The target is an immunity protein 63 domain-containing protein from Neisseriaceae.

Target sequence: MIDINKFKKNGISDSEIQDVLSIKPEDFTIIKLISPCIIHDEIVIGYDCTYPIIVKLEGIFIHEEHNYRFVNSNTMSFLNCLAKYSEYCSNIVNYENNDELFILKIVKNYIEEMKNYDPKAFSNAQCYWAIIAQQMIDGNL

Starting binder sequence: MSPETRARIDELDAEREALVARGENAVPVAEEMLEVLRVYKKKNPGDFDAIYTMRFANYGLDEARAAA

The two are predicted to dock like this:
């Protein structure tokens, strides 16, 4: 059971707290969501490989080895982008034999939808979703 | 993911780790890992274990580039 006082001490809004508490364990391929918990004084909602996805006042971050990388402006934007990525993974299976230019167009359309959910998540090349998007474009994801 | 592809990826990943540990350039090996996975994913688009493995390989490439 997560301590709501941790959210309040960090200045996180009631609306954001409710969005975080709604998260249930689920596997979205690149990210595995967990029931939110406190690990090393951080609010963790999932993992990309071994790196925790954390909720802060400033937004959603991934805690990589020695730095925090920006993911999304807030929890709902994060869940929307993640759901859109999952939709892409499922849908692209239907186009396995199409030419590369057609596939790239589909990839770019999904990326644009993610940008519409949270433009800040793509504001520079070092943002998490900007990195994921480039990997999708390169065929490496 | 097929046992053959898994074995190849594990072999490449071990080579990448060894090169990084020796301070040698591991970027070509890390790029080969992604190429193997890219080819596999194109032939097996519904194998989501490959997508998870590609995330791991992408982090491995990041590590190799940082060390180079």
């Amino acid at each position: 059971m997560i301590d709501i006082n941790k959210f309040k001490k960090n200045g996180i809004s009631d609306s954001e707290i409710q969005d975080v508490l709604s998260i249930k364990p689920e596997d979205f391929t690149i990210i595995k969501l967990i029931s939110p918990c406190i690990i090393h004084d951080e609010i963790v909602i999932g993992y990309d490989c071994t790196y925790p996805i954390i909720v802060k006042l400033e937004g959603i971050f991934i805690h990589e080895e020695h730095n925090y990388r920006f993911v999304n402006s807030n929890t709902m934007s994060f869940l929307n982008c993640l759901a859109k990525y999952s939709e892409y993974c499922s849908n692209i299976v239907n186009y396995e034999n199409n030419d590369e230019l057609f596939i790239l167009k589909i990839v770019k359309n999904y990326i644009e939808e993610m940008k519409n959910y949270d433009p800040k998540a793509f504001s520079n090349a070092q943002c998490y979703w900007a990195i994921i998007a480039q990997q999708m474009i390169d065929g490496n994801l | 993911m097929s046992p053959e592809t898994r074995a190849r990826i594990d072999e490449l990943d071990a080579e990448r780790e060894a090169l990084v540990a020796r301070g040698e350039n591991a970027v070509p090996v890390a790029e080969e890992m992604l190429e193997v996975l890219r080819v596999y994913k194109k032939k097996n688009p519904g194998d989501f274990d490959a997508i998870y493995t590609m995330r791991f390989a992408n982090y491995g490439l990041d590590e190799a580039r940082a060390a180079a």

All structures and outcomes here are computed, not measured in an experiment.

Is the substitution M54R in the binder predicted to raise binding?

Result: It isn't; predicted binding falls sharply, and the starting design stays. M54, in the binder's third helix, packs against target N140 and L141, whereas the mutant cannot be placed reliably on the target. Arginine probably brings a charge to a spot better suited to a nonpolar side chain.

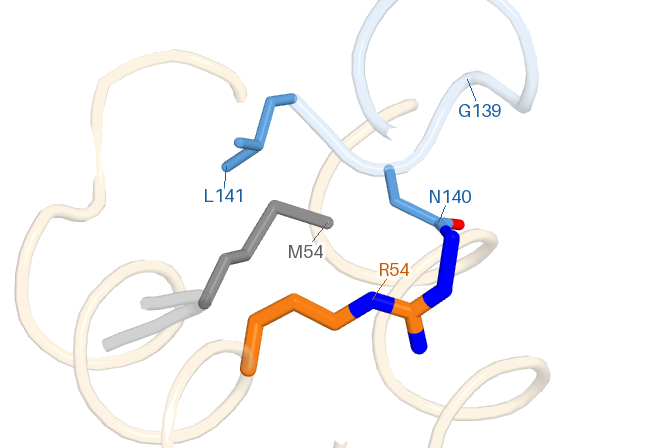
M54R near target G139, N140 and L141, with the old side chain in gray, the new one in orange and target residues in blue. Here and below, any dashes link polar atoms that lie close in one sampled model; the text counts only contacts that most of the models share.

Does R55K+F56I impair the binder's modelled binding?

Result: No, it improves it, and this mutant becomes the best design so far. In the third helix, K55 keeps the arginine's salt bridge to target D48 and its packing on I30 and L141, but gives up contact with I132 and a hydrogen bond to Q135. I56 only grazes target C49, where phenylalanine packed. Binder F48 also loses its packing on target T29, and binder Y52 on target K32. These losses do not explain the gain, and neither substitution can be credited alone.

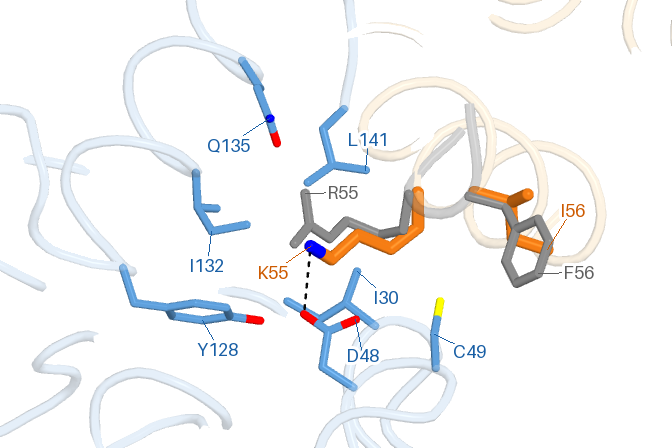
R55K+F56I with target I30, D48, C49, I132, Q135 and L141.

With I51F added, is the binder expected to bind more or less avidly?

Result: Much less avidly, it seems, so the substitution is dropped. Binder I51, in the third helix, rests against target T29 and C89, but the mutant has no dependable placement. The phenyl ring may be too bulky for the space isoleucine fills.

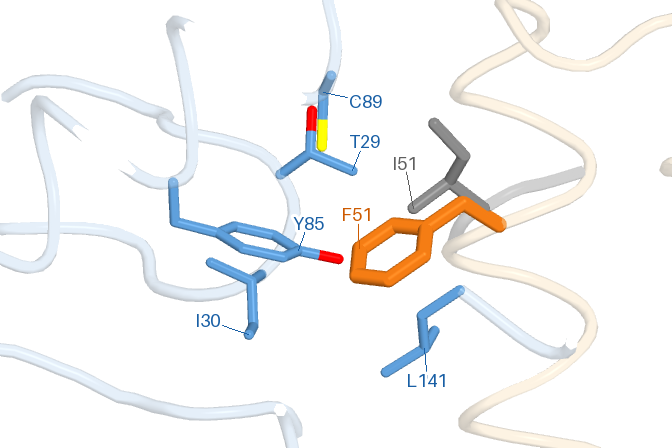
I51F with target T29, I30, Y85, C89 and L141.

Could Y59R give the target a stronger predicted partner than the best design so far?

Result: No, a far weaker one, which is set aside. Binder Y59, in the third helix, hydrogen-bonds to target D48 and packs against D48, C49 and Y51. Arginine might seem a good match for the aspartate, yet no convincing complex emerges. The site probably needs tyrosine's pairing of a flat ring with a hydroxyl.

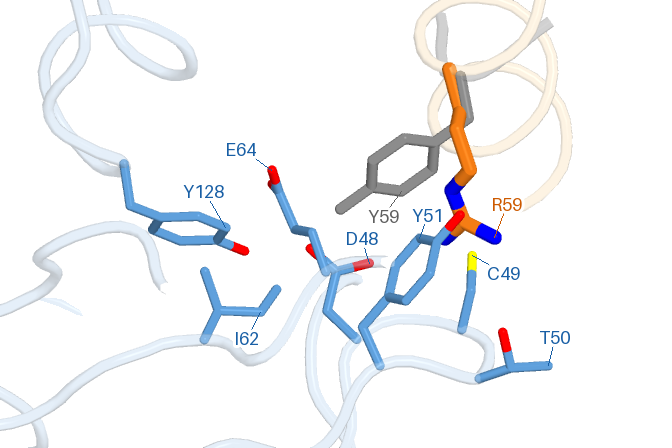
Y59R laid onto the earlier pose, near target D48, C49, Y51 and E64.

Is K41R+K43R likely to hurt the modelled interaction?

Result: Yes, badly, and both lysines stay. In the binder's second helix, K41 hydrogen-bonds to the backbone of target L141, while K43 just brushes target E96. Both substitutions preserve positive charge, but the mutant's position on the target is uncertain. The larger arginine head may fit poorly, though the pair does not reveal at which position.

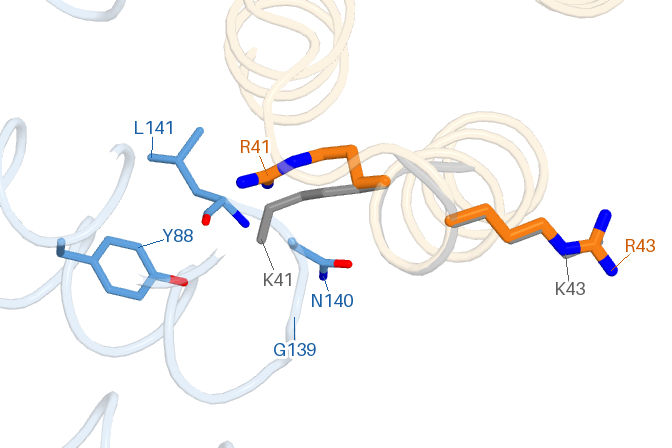
K41R+K43R laid onto the earlier pose, near target Y88, G139, N140 and L141.

Does the prediction have K42M favoring binding or disfavoring it?

Result: Strongly disfavoring it, so K42 is kept. This second-helix lysine forms a salt bridge with target E100, and the mutant finds no reliable binding arrangement. Methionine is similarly long and flexible but uncharged, which suggests that the charge is what matters.

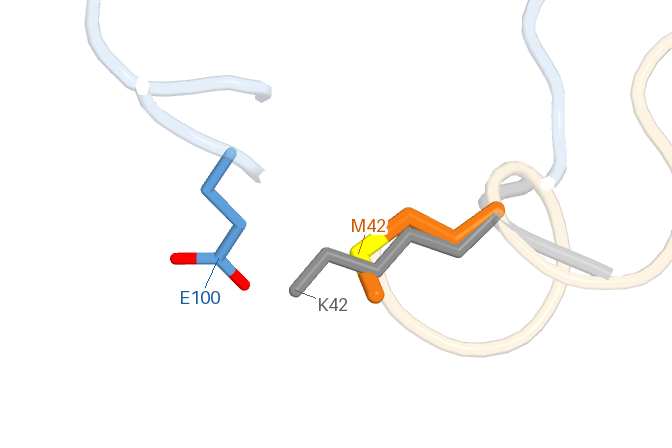
K42M laid onto the earlier pose, near target E100.

Is K41R+Y59E predicted to raise binding?

Result: It isn't; predicted binding drops steeply, and neither substitution is kept. Binder K41's hydrogen bond to target L141 and binder Y59's contacts with target D48, C49 and Y51 give way to an unresolved complex. Glutamate removes the ring and would put a negative charge beside D48, a plausible cause, although K41R may contribute.

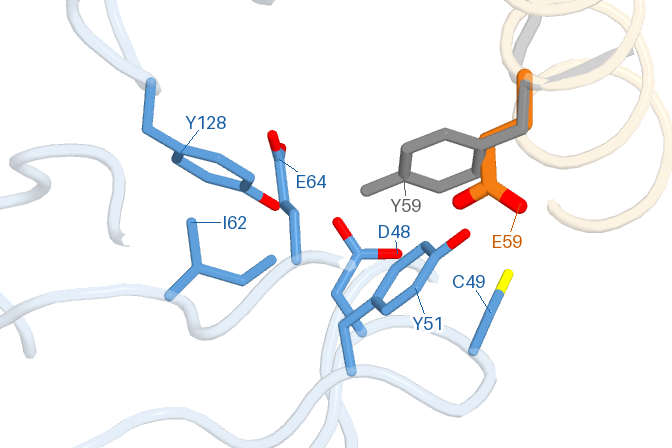
Y59E laid onto the earlier pose, near target D48, C49, Y51 and E64.

Does F48L impair modelled binding?

Result: No, it improves it, and the best design so far now carries F48L along with R55K+F56I. Binder F48, in the third helix, packed against target C89, whereas leucine only skims target T29. The contacts do not account for the improvement. Perhaps a smaller nonpolar side chain lets the helix settle more comfortably.

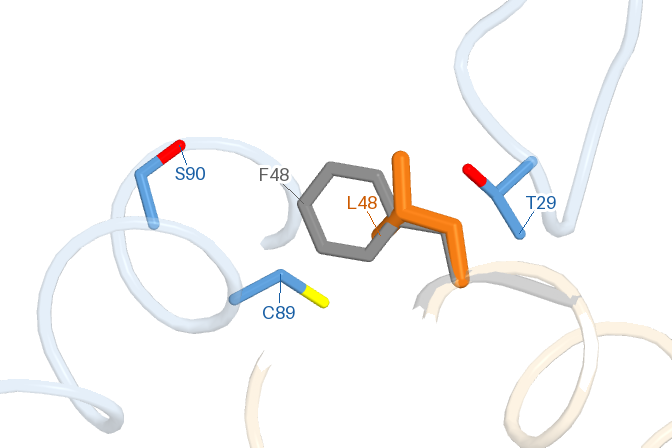
F48L with target T29, C89 and S90.

After R38N+Y59R, is the binder expected to bind more or less avidly?

Result: Far less avidly, it seems, and the pair is discarded. Binder R38, in the second helix, lies against target G139 and hydrogen-bonds to N140, while binder Y59 engages target D48, C49 and Y51. The mutant cannot be positioned with confidence. Asparagine may lack the reach of arginine, but Y59R was already damaging by itself, so the effect of R38N is unclear.

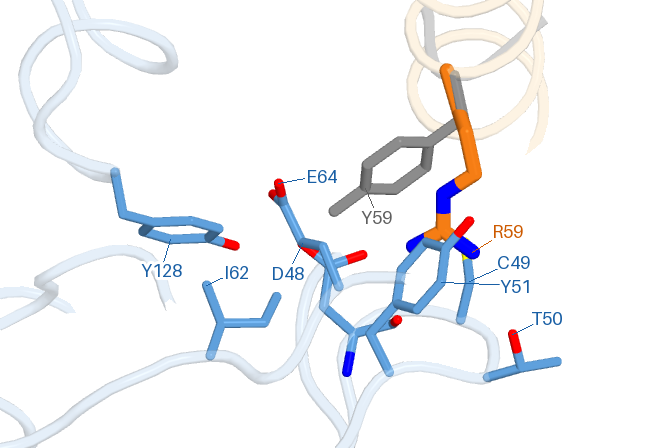
Y59R from the double mutant, laid onto the earlier pose near target D48, C49, Y51 and E64.

Could K41V+L48Q give the target a stronger predicted partner?

Result: No, a much weaker one, so the best design so far stands. By now binder K41 only grazes target Y88 and L141, and binder L48 is scarcely in contact with target T29, yet the mutant has no trustworthy placement. Such light contacts do not explain the loss. Valine's poor fit to helices or glutamine's polarity could be involved.

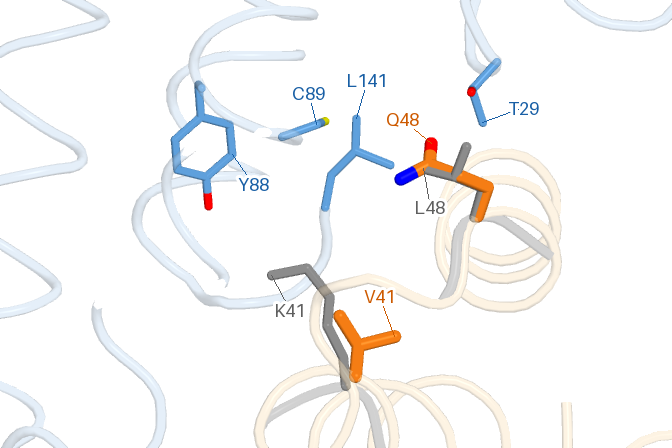
K41V+L48Q laid onto the earlier pose, near target T29, Y88, C89 and L141.

Is L34F+K42D likely to hurt the modelled interaction?

Result: Yes, severely, and it is not carried forward. In the binder's second helix, L34 packed on target N140 and K42 paired with target E100. The mutant sits differently, and neither new residue holds a steady contact with the target. Aspartate would be expected to repel E100, consistent with the need for positive charge suggested by K42M, but the share due to L34F is unknown.

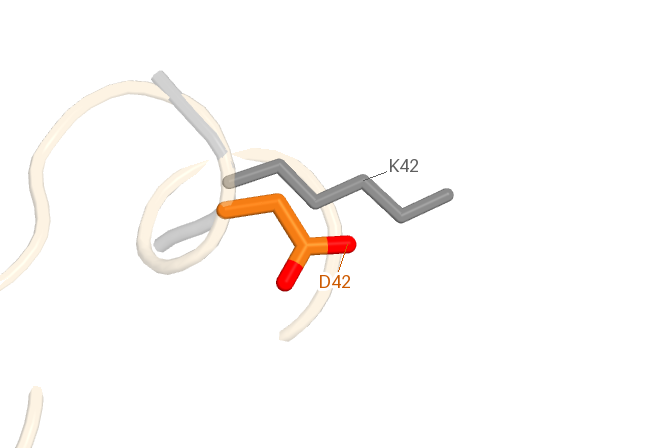
K42D with the old binder laid onto the new pose, and no target residue close enough to draw.

Does the prediction have K42N+M54F favoring binding or disfavoring it?

Result: Heavily disfavoring it, so both original residues remain. Binder K42's salt bridge to target E100 and binder M54's packing on target N140 and L141 disappear. The binder takes up another position, in which neither replacement touches the target consistently. Losing the charge at 42 could be enough, so this does not settle whether a ring fits at 54.

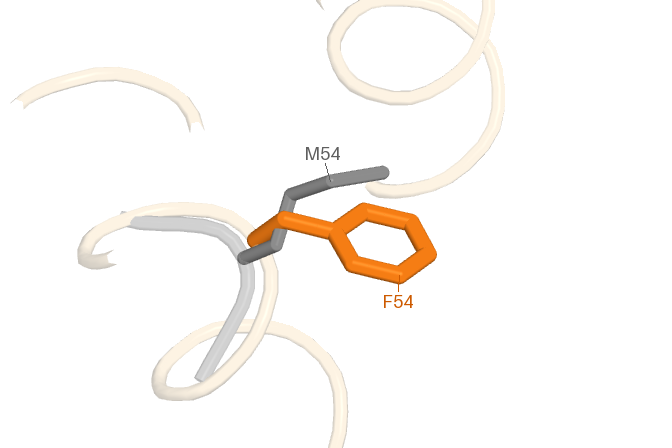
M54F with the old binder laid onto the new pose, and no target residue near enough to be shown.

Is R38L predicted to raise binding?

Result: It isn't; it greatly lowers predicted binding and is dropped. Binder R38 contacts target G139 and N140, whereas the mutant's placement is doubtful. Leucine offers a nonpolar surface but cannot supply the side-chain hydrogen bond to N140, which may be the decisive loss.

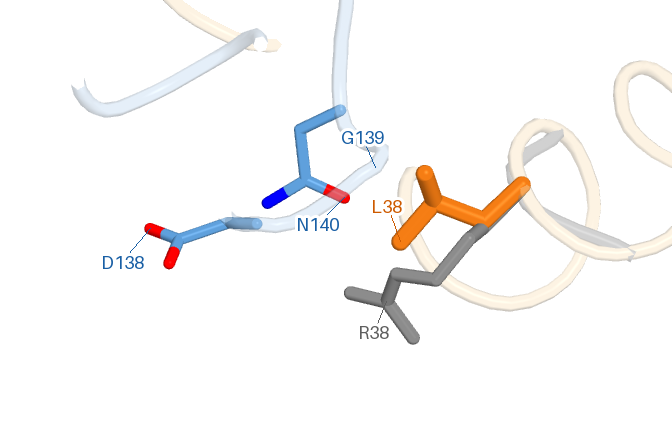
R38L laid onto the earlier pose, near target D138, G139 and N140.

Does Y59A impair modelled binding?

Result: Yes, greatly, and the tyrosine stays. Alanine removes both the hydroxyl that can bond to target D48 and the ring that packs against C49 and Y51, and no clear complex is predicted. Because alanine adds neither charge nor bulk, this suggests that tyrosine's own contacts are needed.

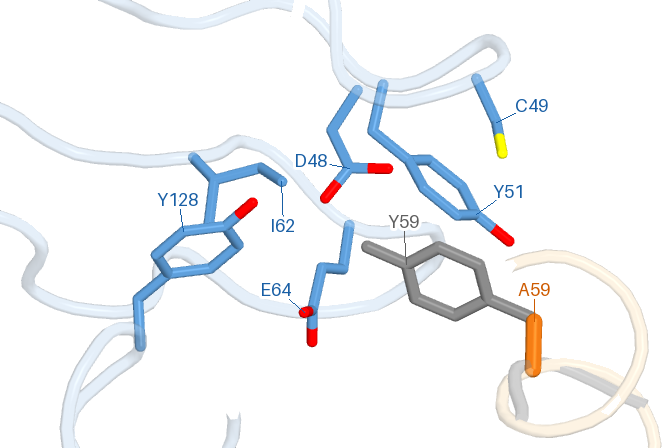
Y59A laid onto the earlier pose, near target D48, C49 and Y51.

After R38V, is the binder expected to bind more or less avidly?

Result: Much less avidly, it seems, so arginine is retained. The contacts of binder R38 with target G139 and N140 again give way to an uncertain arrangement. Valine, like leucine and asparagine, is shorter than arginine and uncharged, so this target loop appears to favor a long, positively charged hydrogen-bond donor.

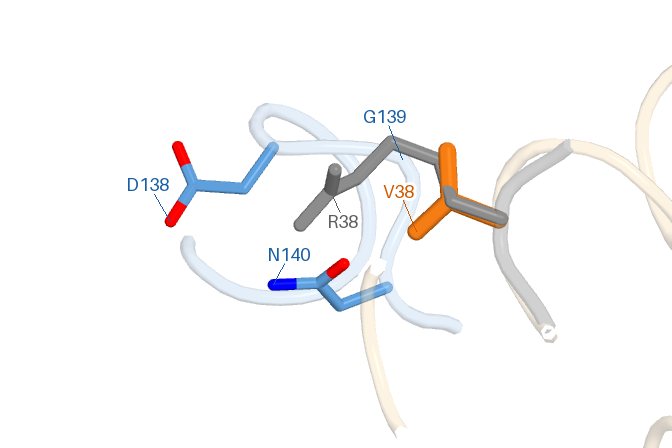
R38V laid onto the earlier pose, near target D138, G139 and N140.

Could Y52M give the target a stronger predicted partner?

Result: No, a far weaker one, and it is left out. Binder Y52, in the third helix, now packs against target T29, while the mutant does not settle reliably on the target. Flexible methionine may be a poor stand-in for the broad, rigid ring, although this modest contact hardly explains so large a loss.

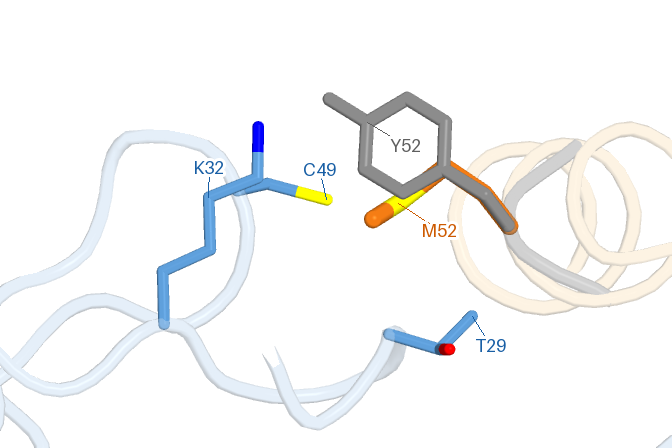
Y52M laid onto the earlier pose, near target T29, K32 and C49.

The best design overall carries F48L+R55K+F56I. It is predicted to bind far better than the starting design, and its interface is modelled with confidence.

Final binder sequence: MSPETRARIDELDAEREALVARGENAVPVAEEMLEVLRVYKKKNPGDLDAIYTMKIANYGLDEARAAA

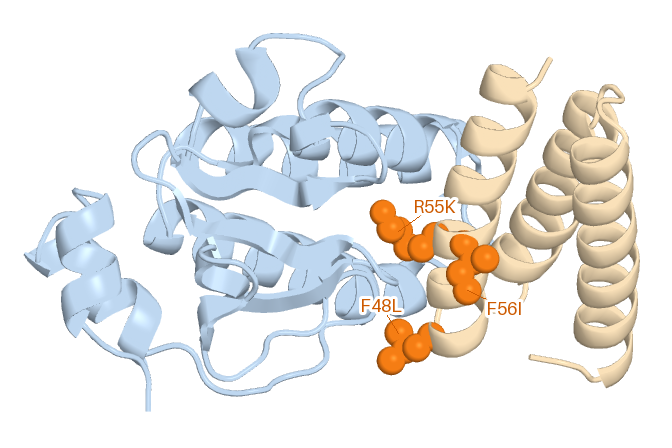
The final complex, with the target in pale blue, the binder in pale orange and the side chains that differ from the start as orange spheres.

The predictions favor a binder that meets this target's acidic residues with positive charges: K42 for target E100 and K55 for target D48. They also favor arginine at binder position 38, reaching target G139 and N140, and tyrosine at 59, bonding to target D48 while packing against C49 and Y51.

For the remaining packing, they favor methionine at binder position 54 against target N140 and L141, isoleucine at 51 against target T29 and C89, and tyrosine at 52 against target T29. Binder L34 and N58 also contact target N140, and binder P45 rests on target V93 and E96, though none of these three was changed on its own. Leucine is preferred to phenylalanine at binder position 48, and isoleucine at 56 is supported only together with K55.

The predictions argue against removing the positive charge at binder positions 38 or 42, adding one at 54, putting a phenyl ring at 51, or replacing the tyrosines at 52 and 59. Changes to K41 also fared poorly, but always alongside another substitution. More contact is not automatically better here, since both predicted improvements came with smaller side chains that touch the target less.